# A minibinder against a methyl-accepting transducer domain

The binder covers a largely helical surface on a methyl-accepting transducer domain-containing protein from the Patescibacteria group. Glycines and alanines leave the backbone exposed there, among aliphatic side chains and a few polar and charged ones.

Target sequence: MLSKLAEEARDSLVSTVKGADDVLDALRGAVKGQVTGALKDVADVATTGLDSVVDVVSGAVSGAGEIGASVVSVAKNSVMAAVNAVSDAGGNVLTAVRKAAHGAVSGAADTGTDLGEVAVSAVEGAMEVAGKVGAGTTDVVRESVVGVIRAADDIGSEAGSVVRKALLSAAALPHDVIEAAVKGVEKEEK

Starting binder, 63 residues: PSPEEGALKLVEMFIRLTRARIRVVERRIRERPSESDRAELRMQRANLRHLERVRRRLRRAIA

Predicted starting complex, target first:
Amino acid sequence: MLSKLAEEARDSLVSTVKGADDVLDALRGAVKGQVTGALKDVADVATTGLDSVVDVVSGAVSGAGEIGASVVSVAKNSVMAAVNAVSDAGGNVLTAVRKAAHGAVSGAADTGTDLGEVAVSAVEGAMEVAGKVGAGTTDVVRESVVGVIRAADDIGSEAGSVVRKALLSAAALPHDVIEAAVKGVEKEEK
Amino acid sequence: PSPEEGALKLVEMFIRLTRARIRVVERRIRERPSESDRAELRMQRANLRHLERVRRRLRRAIA
Repeated sequence: MLSKLAEEARDSLVSTVKGADDVLDALRGAVKGQVTGALKDVADVATTGLDSVVDVVSGAVSGAGEIGASVVSVAKNSVMAAVNAVSDAGGNVLTAVRKAAHGAVSGAADTGTDLGEVAVSAVEGAMEVAGKVGAGTTDVVRESVVGVIRAADDIGSEAGSVVRKALLSAAALPHDVIEAAVKGVEKEEK
Repeated sequence: PSPEEGALKLVEMFIRLTRARIRVVERRIRERPSESDRAELRMQRANLRHLERVRRRLRRAIA
């Protein structure tokens, strides 16, 4: 009797973890669908712009914060999905990377989540999608770093410092490429 | 709200958005058939089915 209750509680916890991964997969597909639709609508109006990438990614990340879902995981997956959608549409992939990374940090601004963790996860997402979209890893790292730093600087100087420090100390990222990208953004701002 | 309740609200929002997009694409195909729109429709319908499956799972977890 009691061991059966313990088994049922354990099975519920396992199901919840599997459910979270499936929720993230469904959300990734949905983000890709919304970006695809927005890009086709812009082309029909004869105006080309990837600002819809920022809005869709920012909305997904902000929504994750409102509902207590993993902001870091949604940021990574939303960047991957948005870049994939732009690639499928024949758009500029590197611009999509920069804008998606920007949207991820902007969307996380009021979620209480560490913006450094969000920025690192956005860069990781860009690296993960690079092969699928035919982009070089170095190029996507550079563009995603530009995107997250600009978004953080728009939030404020403390956010900009937090993001730069997190990028430079992230063990999973290629340090030499990250350092060059961060220094390049600093030159541009001067 | 609980993580399951929050996830359910987000999934339901994307279900509404996806259904609205499907209606737009279906109308375009009727007016001017194109393979681009047919490919999008297939993708959007697959997304909707996945979201609906996840919604059912979340509803059971909450009930």

The binder's first helix lays L10 and F14 against target L27 and brings R21 and R28 to target D41. Its second helix runs back from target K40 to target D22.

All structures and binding effects here are computed estimates that await experimental testing. Each variant is built on the current lead, the best design so far, and its swaps are kept only if it improves on that lead.

## E4K+D37G

The binder bearing E4K+D37G is predicted to engage the target about as tightly as the current lead, the starting design. Binder position 4 loses a glancing contact with target T16, and position 37 its salt bridge to target K40. New hydrogen bonds, including one from binder R21 to the target G37 backbone, may compensate. Neither swap is kept.

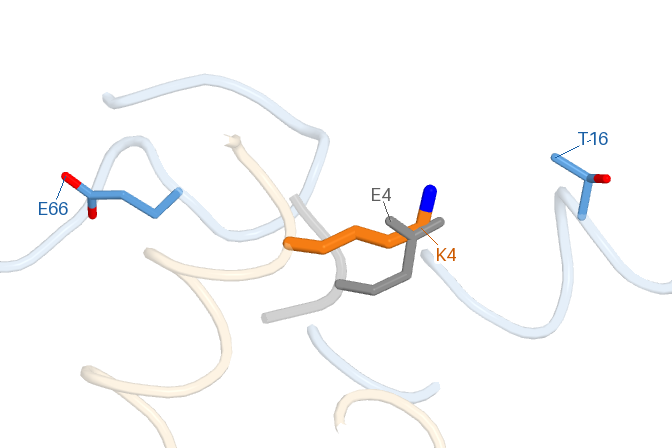
E4K near target T16 and E66, with the old side chain gray, the new one orange and target residues blue. Only one of the repeated predictions is pictured each time, with dashes for its possible hydrogen bonds; some don't hold up in repeat predictions, and the text doesn't count them.

## R21M+R53H

Following R21M+R53H, the target is expected to be bound far worse than by the current lead. Binder R21 lies against target G37 and pairs with target D41, whereas binder R53 has no steady partner. The variant cannot be placed reliably, plausibly because neutral methionine cannot form that salt bridge.

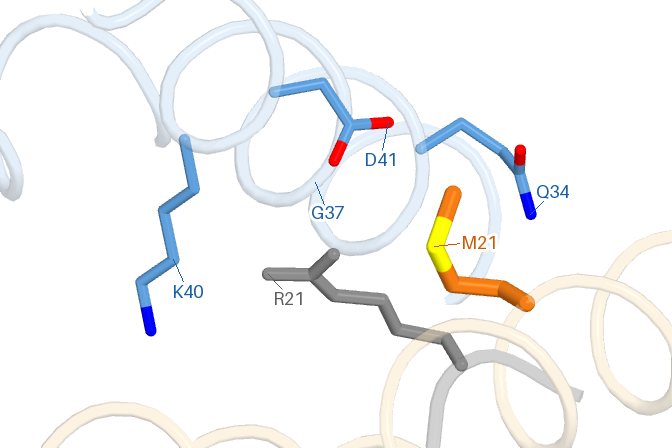
R21M with target Q34, G37, K40 and D41.

## R21K+R28Q+E40V+R53S

This variant is modelled as a far looser binder than the current lead, and its position is uncertain. Lysine keeps the charge at binder position 21, but glutamine and valine remove the charges that pair with target D41 and K40, a likely cost.

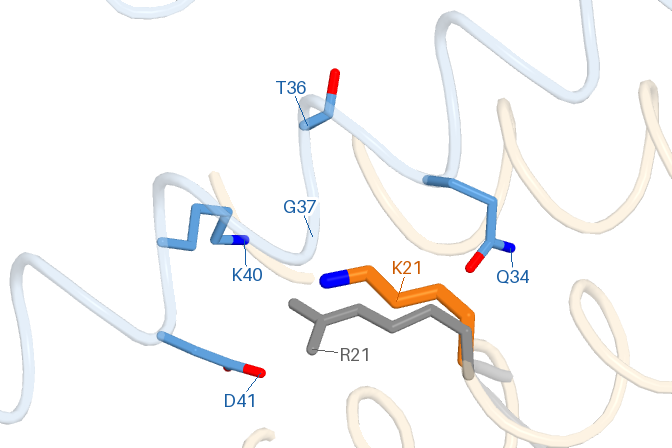
R21K, overlaid on the earlier design's pose, near target G37, K40 and D41.

## R21N+Q44H

The binder bearing R21N+Q44H is predicted to engage the target less tightly than the current lead. No dependable arrangement emerges. Asparagine lacks arginine's reach and charge toward target D41, and histidine may not reproduce the hydrogen bond from binder Q44 to the target G33 backbone.

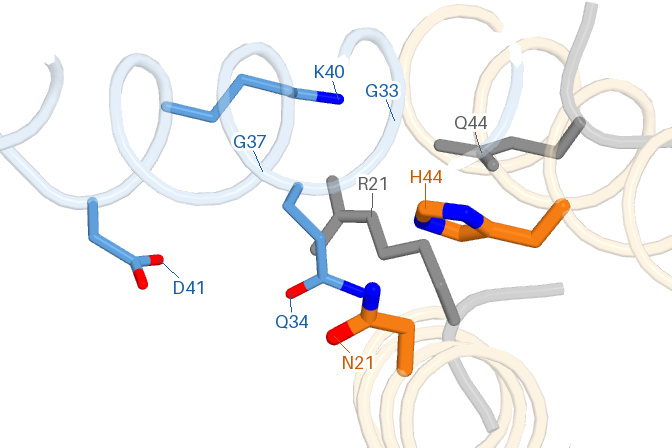
R21N+Q44H with target G33, G37 and D41.

## G6R+L17P

Following G6R+L17P, the target is expected to be bound far better than by the current lead. Binder G6 only grazes target I67, but arginine rests against G68 in a target loop. Proline retains little of binder L17's contact with target Q34.

Binder A7, K9 and M13 also settle onto target V23, I67 and G63, respectively, while binder F14 leaves target Q34. Proline can bend a helix and may reseat this one, although neither swap is tested alone. Both carry forward in the new lead.

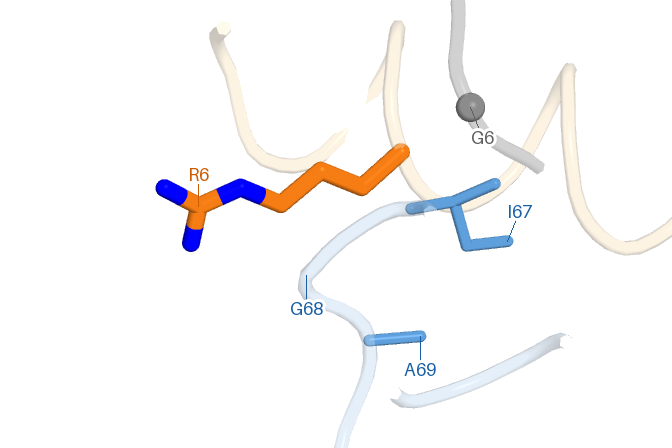
G6R beside target I67, G68 and A69.

## L10V+E40L

The prediction for L10V+E40L is a far looser binder than the current lead, with no trustworthy placement. Binder L10 spans target L27, I67 and V74, a hydrophobic cluster that valine may be too short to fill. Leucine at binder position 40 also forfeits the salt bridge to target K40.

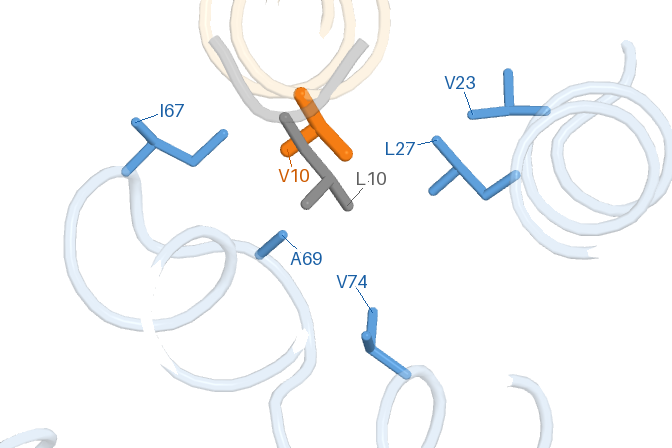
L10V among target L27, I67 and V74.

## P17S+R28Y

The binder bearing P17S+R28Y is computed to engage the target far less tightly than the current lead. Serine, like proline, only brushes target Q34. Tyrosine turns the salt bridge with target D41 into a hydrogen bond, and binder A7 comes off target V23. Lost charge pairing, a shifted helix or both could be responsible.

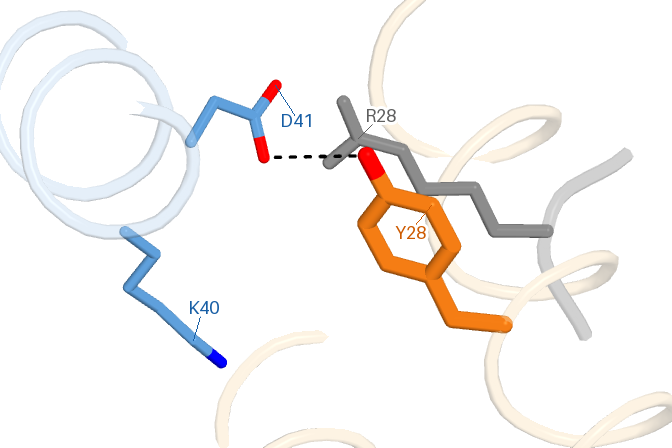
R28Y with target K40 and D41.

## P1M+R6G+M13K+P17L

After these swaps, the target is expected to be bound worse than by the current lead. Binder position 1 stays out of contact. Positions 6 and 17 revert, and the packing of binder R6, A7 and K9 disappears. Lysine trades methionine's seat on target G63 for a faint touch of target G59. Gains at binder L10 and F14 apparently fail to compensate.

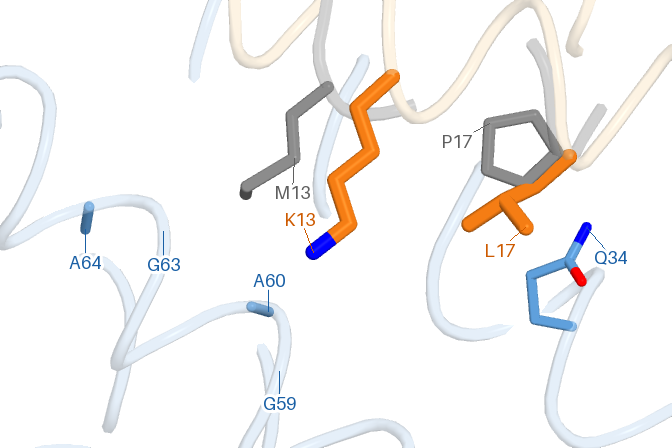
M13K+P17L near target Q34, G59 and G63.

## P3S+V11I+E35A+H50F

This variant is modelled as a tighter binder than the current lead. Isoleucine sits against target V23, which the smaller valine scarcely reaches. Phenylalanine gives up histidine's hydrogen bond to target D22 but lies across target D22, D25 and A26. Binder positions 3 and 35 make no steady contact before or after, so added nonpolar packing is the likeliest explanation. All four swaps carry forward.

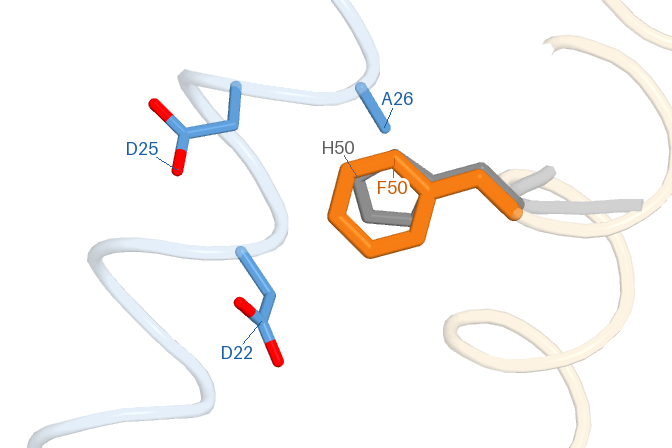
H50F with target D22, D25 and A26.

## L10E+I11E

The binder bearing L10E+I11E is predicted to engage the target far less tightly than the current lead. Its bound geometry is unresolved. The original side chains meet target V23, L27, I67 and V74, where carboxylates would probably shed water without finding a countercharge.

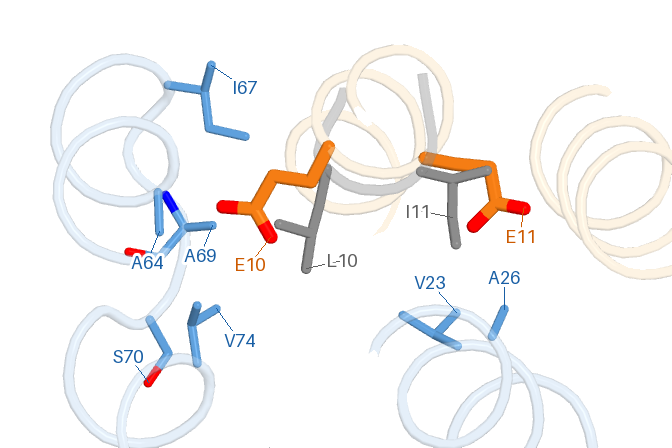
L10E+I11E, overlaid on the earlier design's pose, near target V23, I67 and V74.

## R6Q+R21Q+N47D+R57Y

Following these swaps, the target is expected to be bound far worse than by the current lead. Binder R21 and R57 supply salt bridges to target D41 and D22, and binder N47 hydrogen-bonds to the target G29 backbone. The variant has no reliable placement, but removing arginines and adding aspartate probably suits this acidic face poorly.

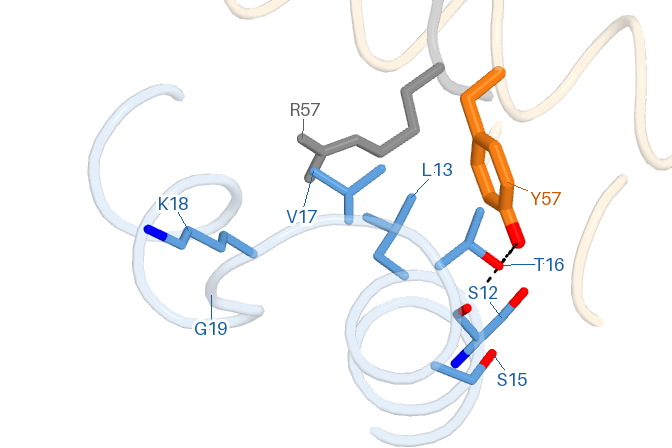
R57Y with target S15, T16, K18 and G19.

## F14Q+T18L+M43Y+L51W

The prediction here is a far looser binder than the current lead, with an uncertain fit. Glutamine removes the ring covering target A30, V31 and A60. The other swaps add bulk where the lead skims target Q34 and meets target T36, A26 and A30. Lost packing and crowding may both contribute.

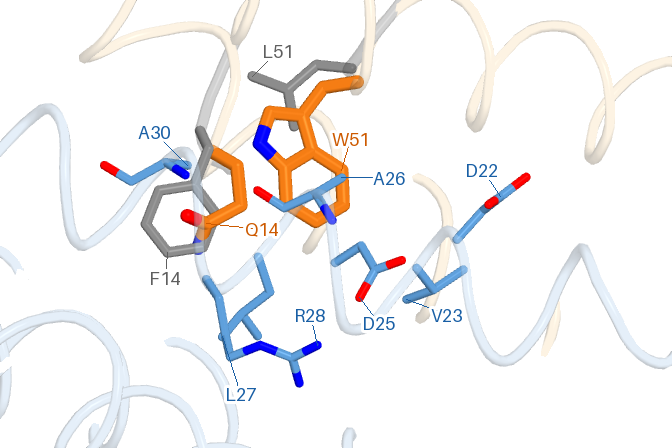
F14Q+L51W, overlaid on the earlier design's pose, near target A26, L27 and A30.

## K9I+L10Q+I11L+R28P

The binder bearing these swaps is computed to engage the target far less tightly than the current lead. Its contacts cannot be assigned with confidence. Glutamine brings a polar group to binder L10's hydrophobic site, while proline removes a salt bridge to target D41 and may distort the helix. The effects of K9I and I11L cannot be separated out.

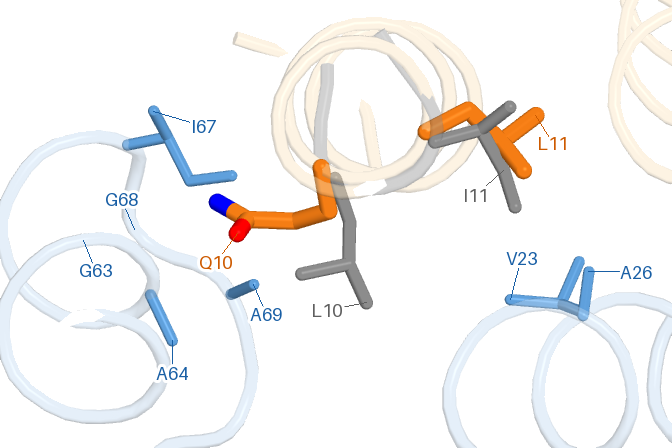
L10Q+I11L, overlaid on the earlier design's pose, near target V23 and I67.

## Q44R+F50Y

Following Q44R+F50Y, the target is expected to be bound far worse than by the current lead. No clear binding mode appears. Binder Q44 fits closely against the target G33 backbone, where arginine may be too long, and tyrosine's hydroxyl may be hard to accommodate near target D22, D25 and A26.

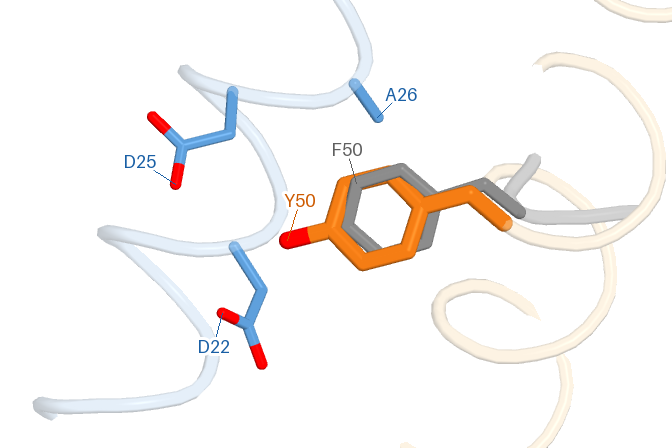
F50Y with target D22, D25 and A26.

## R28S+V54W

Variant R28S+V54W is modelled as a far looser binder than the current lead, without a settled orientation. Serine cannot replace the salt bridge to target D41. Binder V54 nestles against target D22 and V23, where tryptophan could wedge the helices apart.

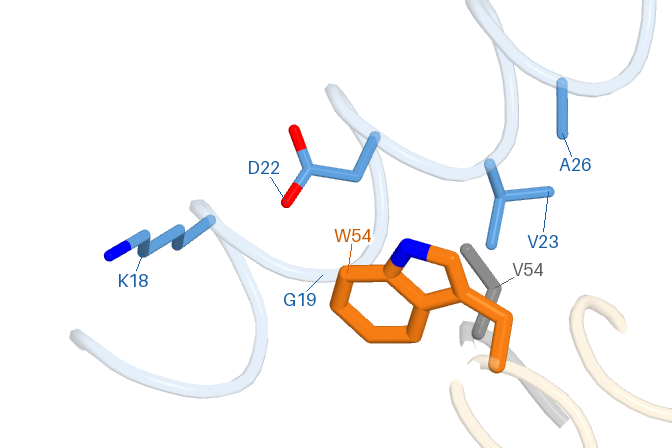
V54W near target G19, D22, V23 and A26.

## K9L+F14Y

The binder bearing K9L+F14Y is predicted to engage the target far less tightly than the current lead. Leucine keeps lysine's contact with target I67, which binder M13 now joins. Tyrosine retains target A30 and V31, loses target A60 and gains target L27 and Q34. These contacts do not explain so large a drop, though burying a hydroxyl could be costly.

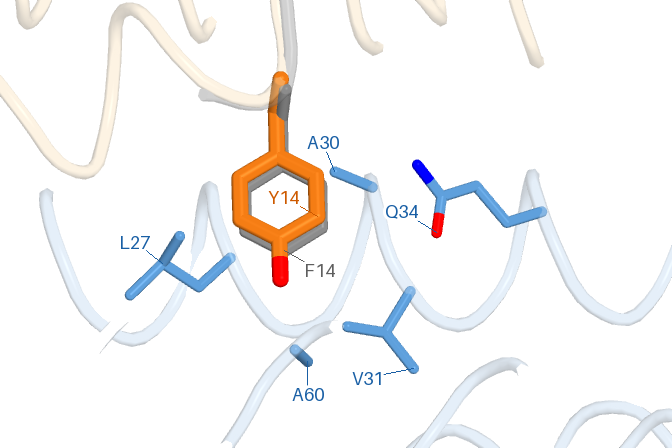
F14Y among target L27, A30, V31, Q34 and A60.

## K9E+E40D

Following K9E+E40D, the target is expected to be bound far worse than by the current lead. The complex is too uncertain to give contacts. K9E reverses the charge of a side chain lying along target I67, and the shorter aspartate may reach target K40 less well than glutamate does.

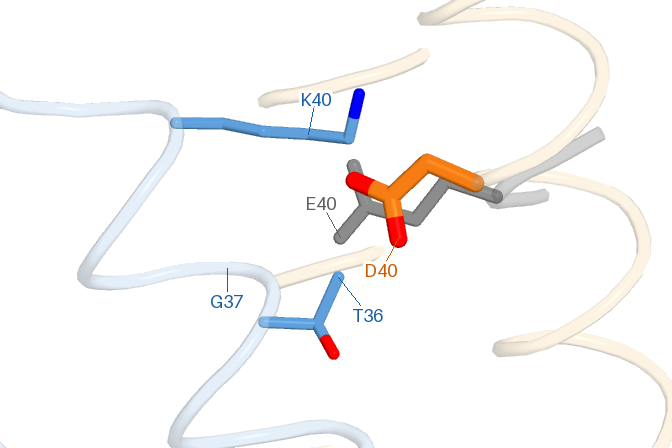
E40D with target T36, G37 and K40.

## The final design and what the target wants

The best design carries P3S+G6R+V11I+L17P+E35A+H50F. It has a confidently modelled interface and is predicted to bind far better than the start.

Final sequence: PSSEERALKLIEMFIRPTRARIRVVERRIRERPSASDRAELRMQRANLRFLERVRRRLRRAIA

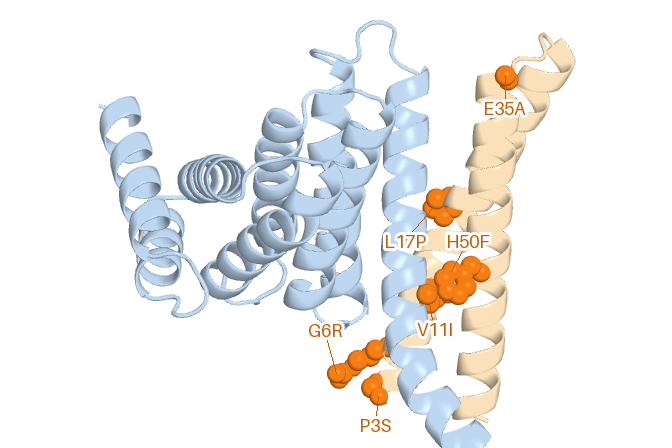
The final complex, with the target pale blue, the binder pale orange and side chains that differ from the start as orange spheres.

The predictions favor a close-fitting nonpolar core: binder L10 in the target's L27, I67 and V74 cluster, binder I11 on target V23, and phenylalanines at binder positions 14 and 50. They favor binder R6 and P17 as a pair, with the accompanying packing by A7, K9 and M13.

Around that core, they favor complementary charges, with binder R21 and R28 facing target D41, binder E40 facing target K40, and binder R57 facing target D22. Binder D37's salt bridge looks dispensable in the starting design. The amides of binder Q44 and N47 suit the exposed backbone at target glycines.

The predictions disfavor shorter or polar side chains at binder position 10, polar groups at 14, tryptophan at 51 or 54, and loss of the charges at 21, 28 and 40. Because every variant combines swaps, these preferences are inferences, firmest where different variants agree, as at binder positions 10, 21, 28 and 40.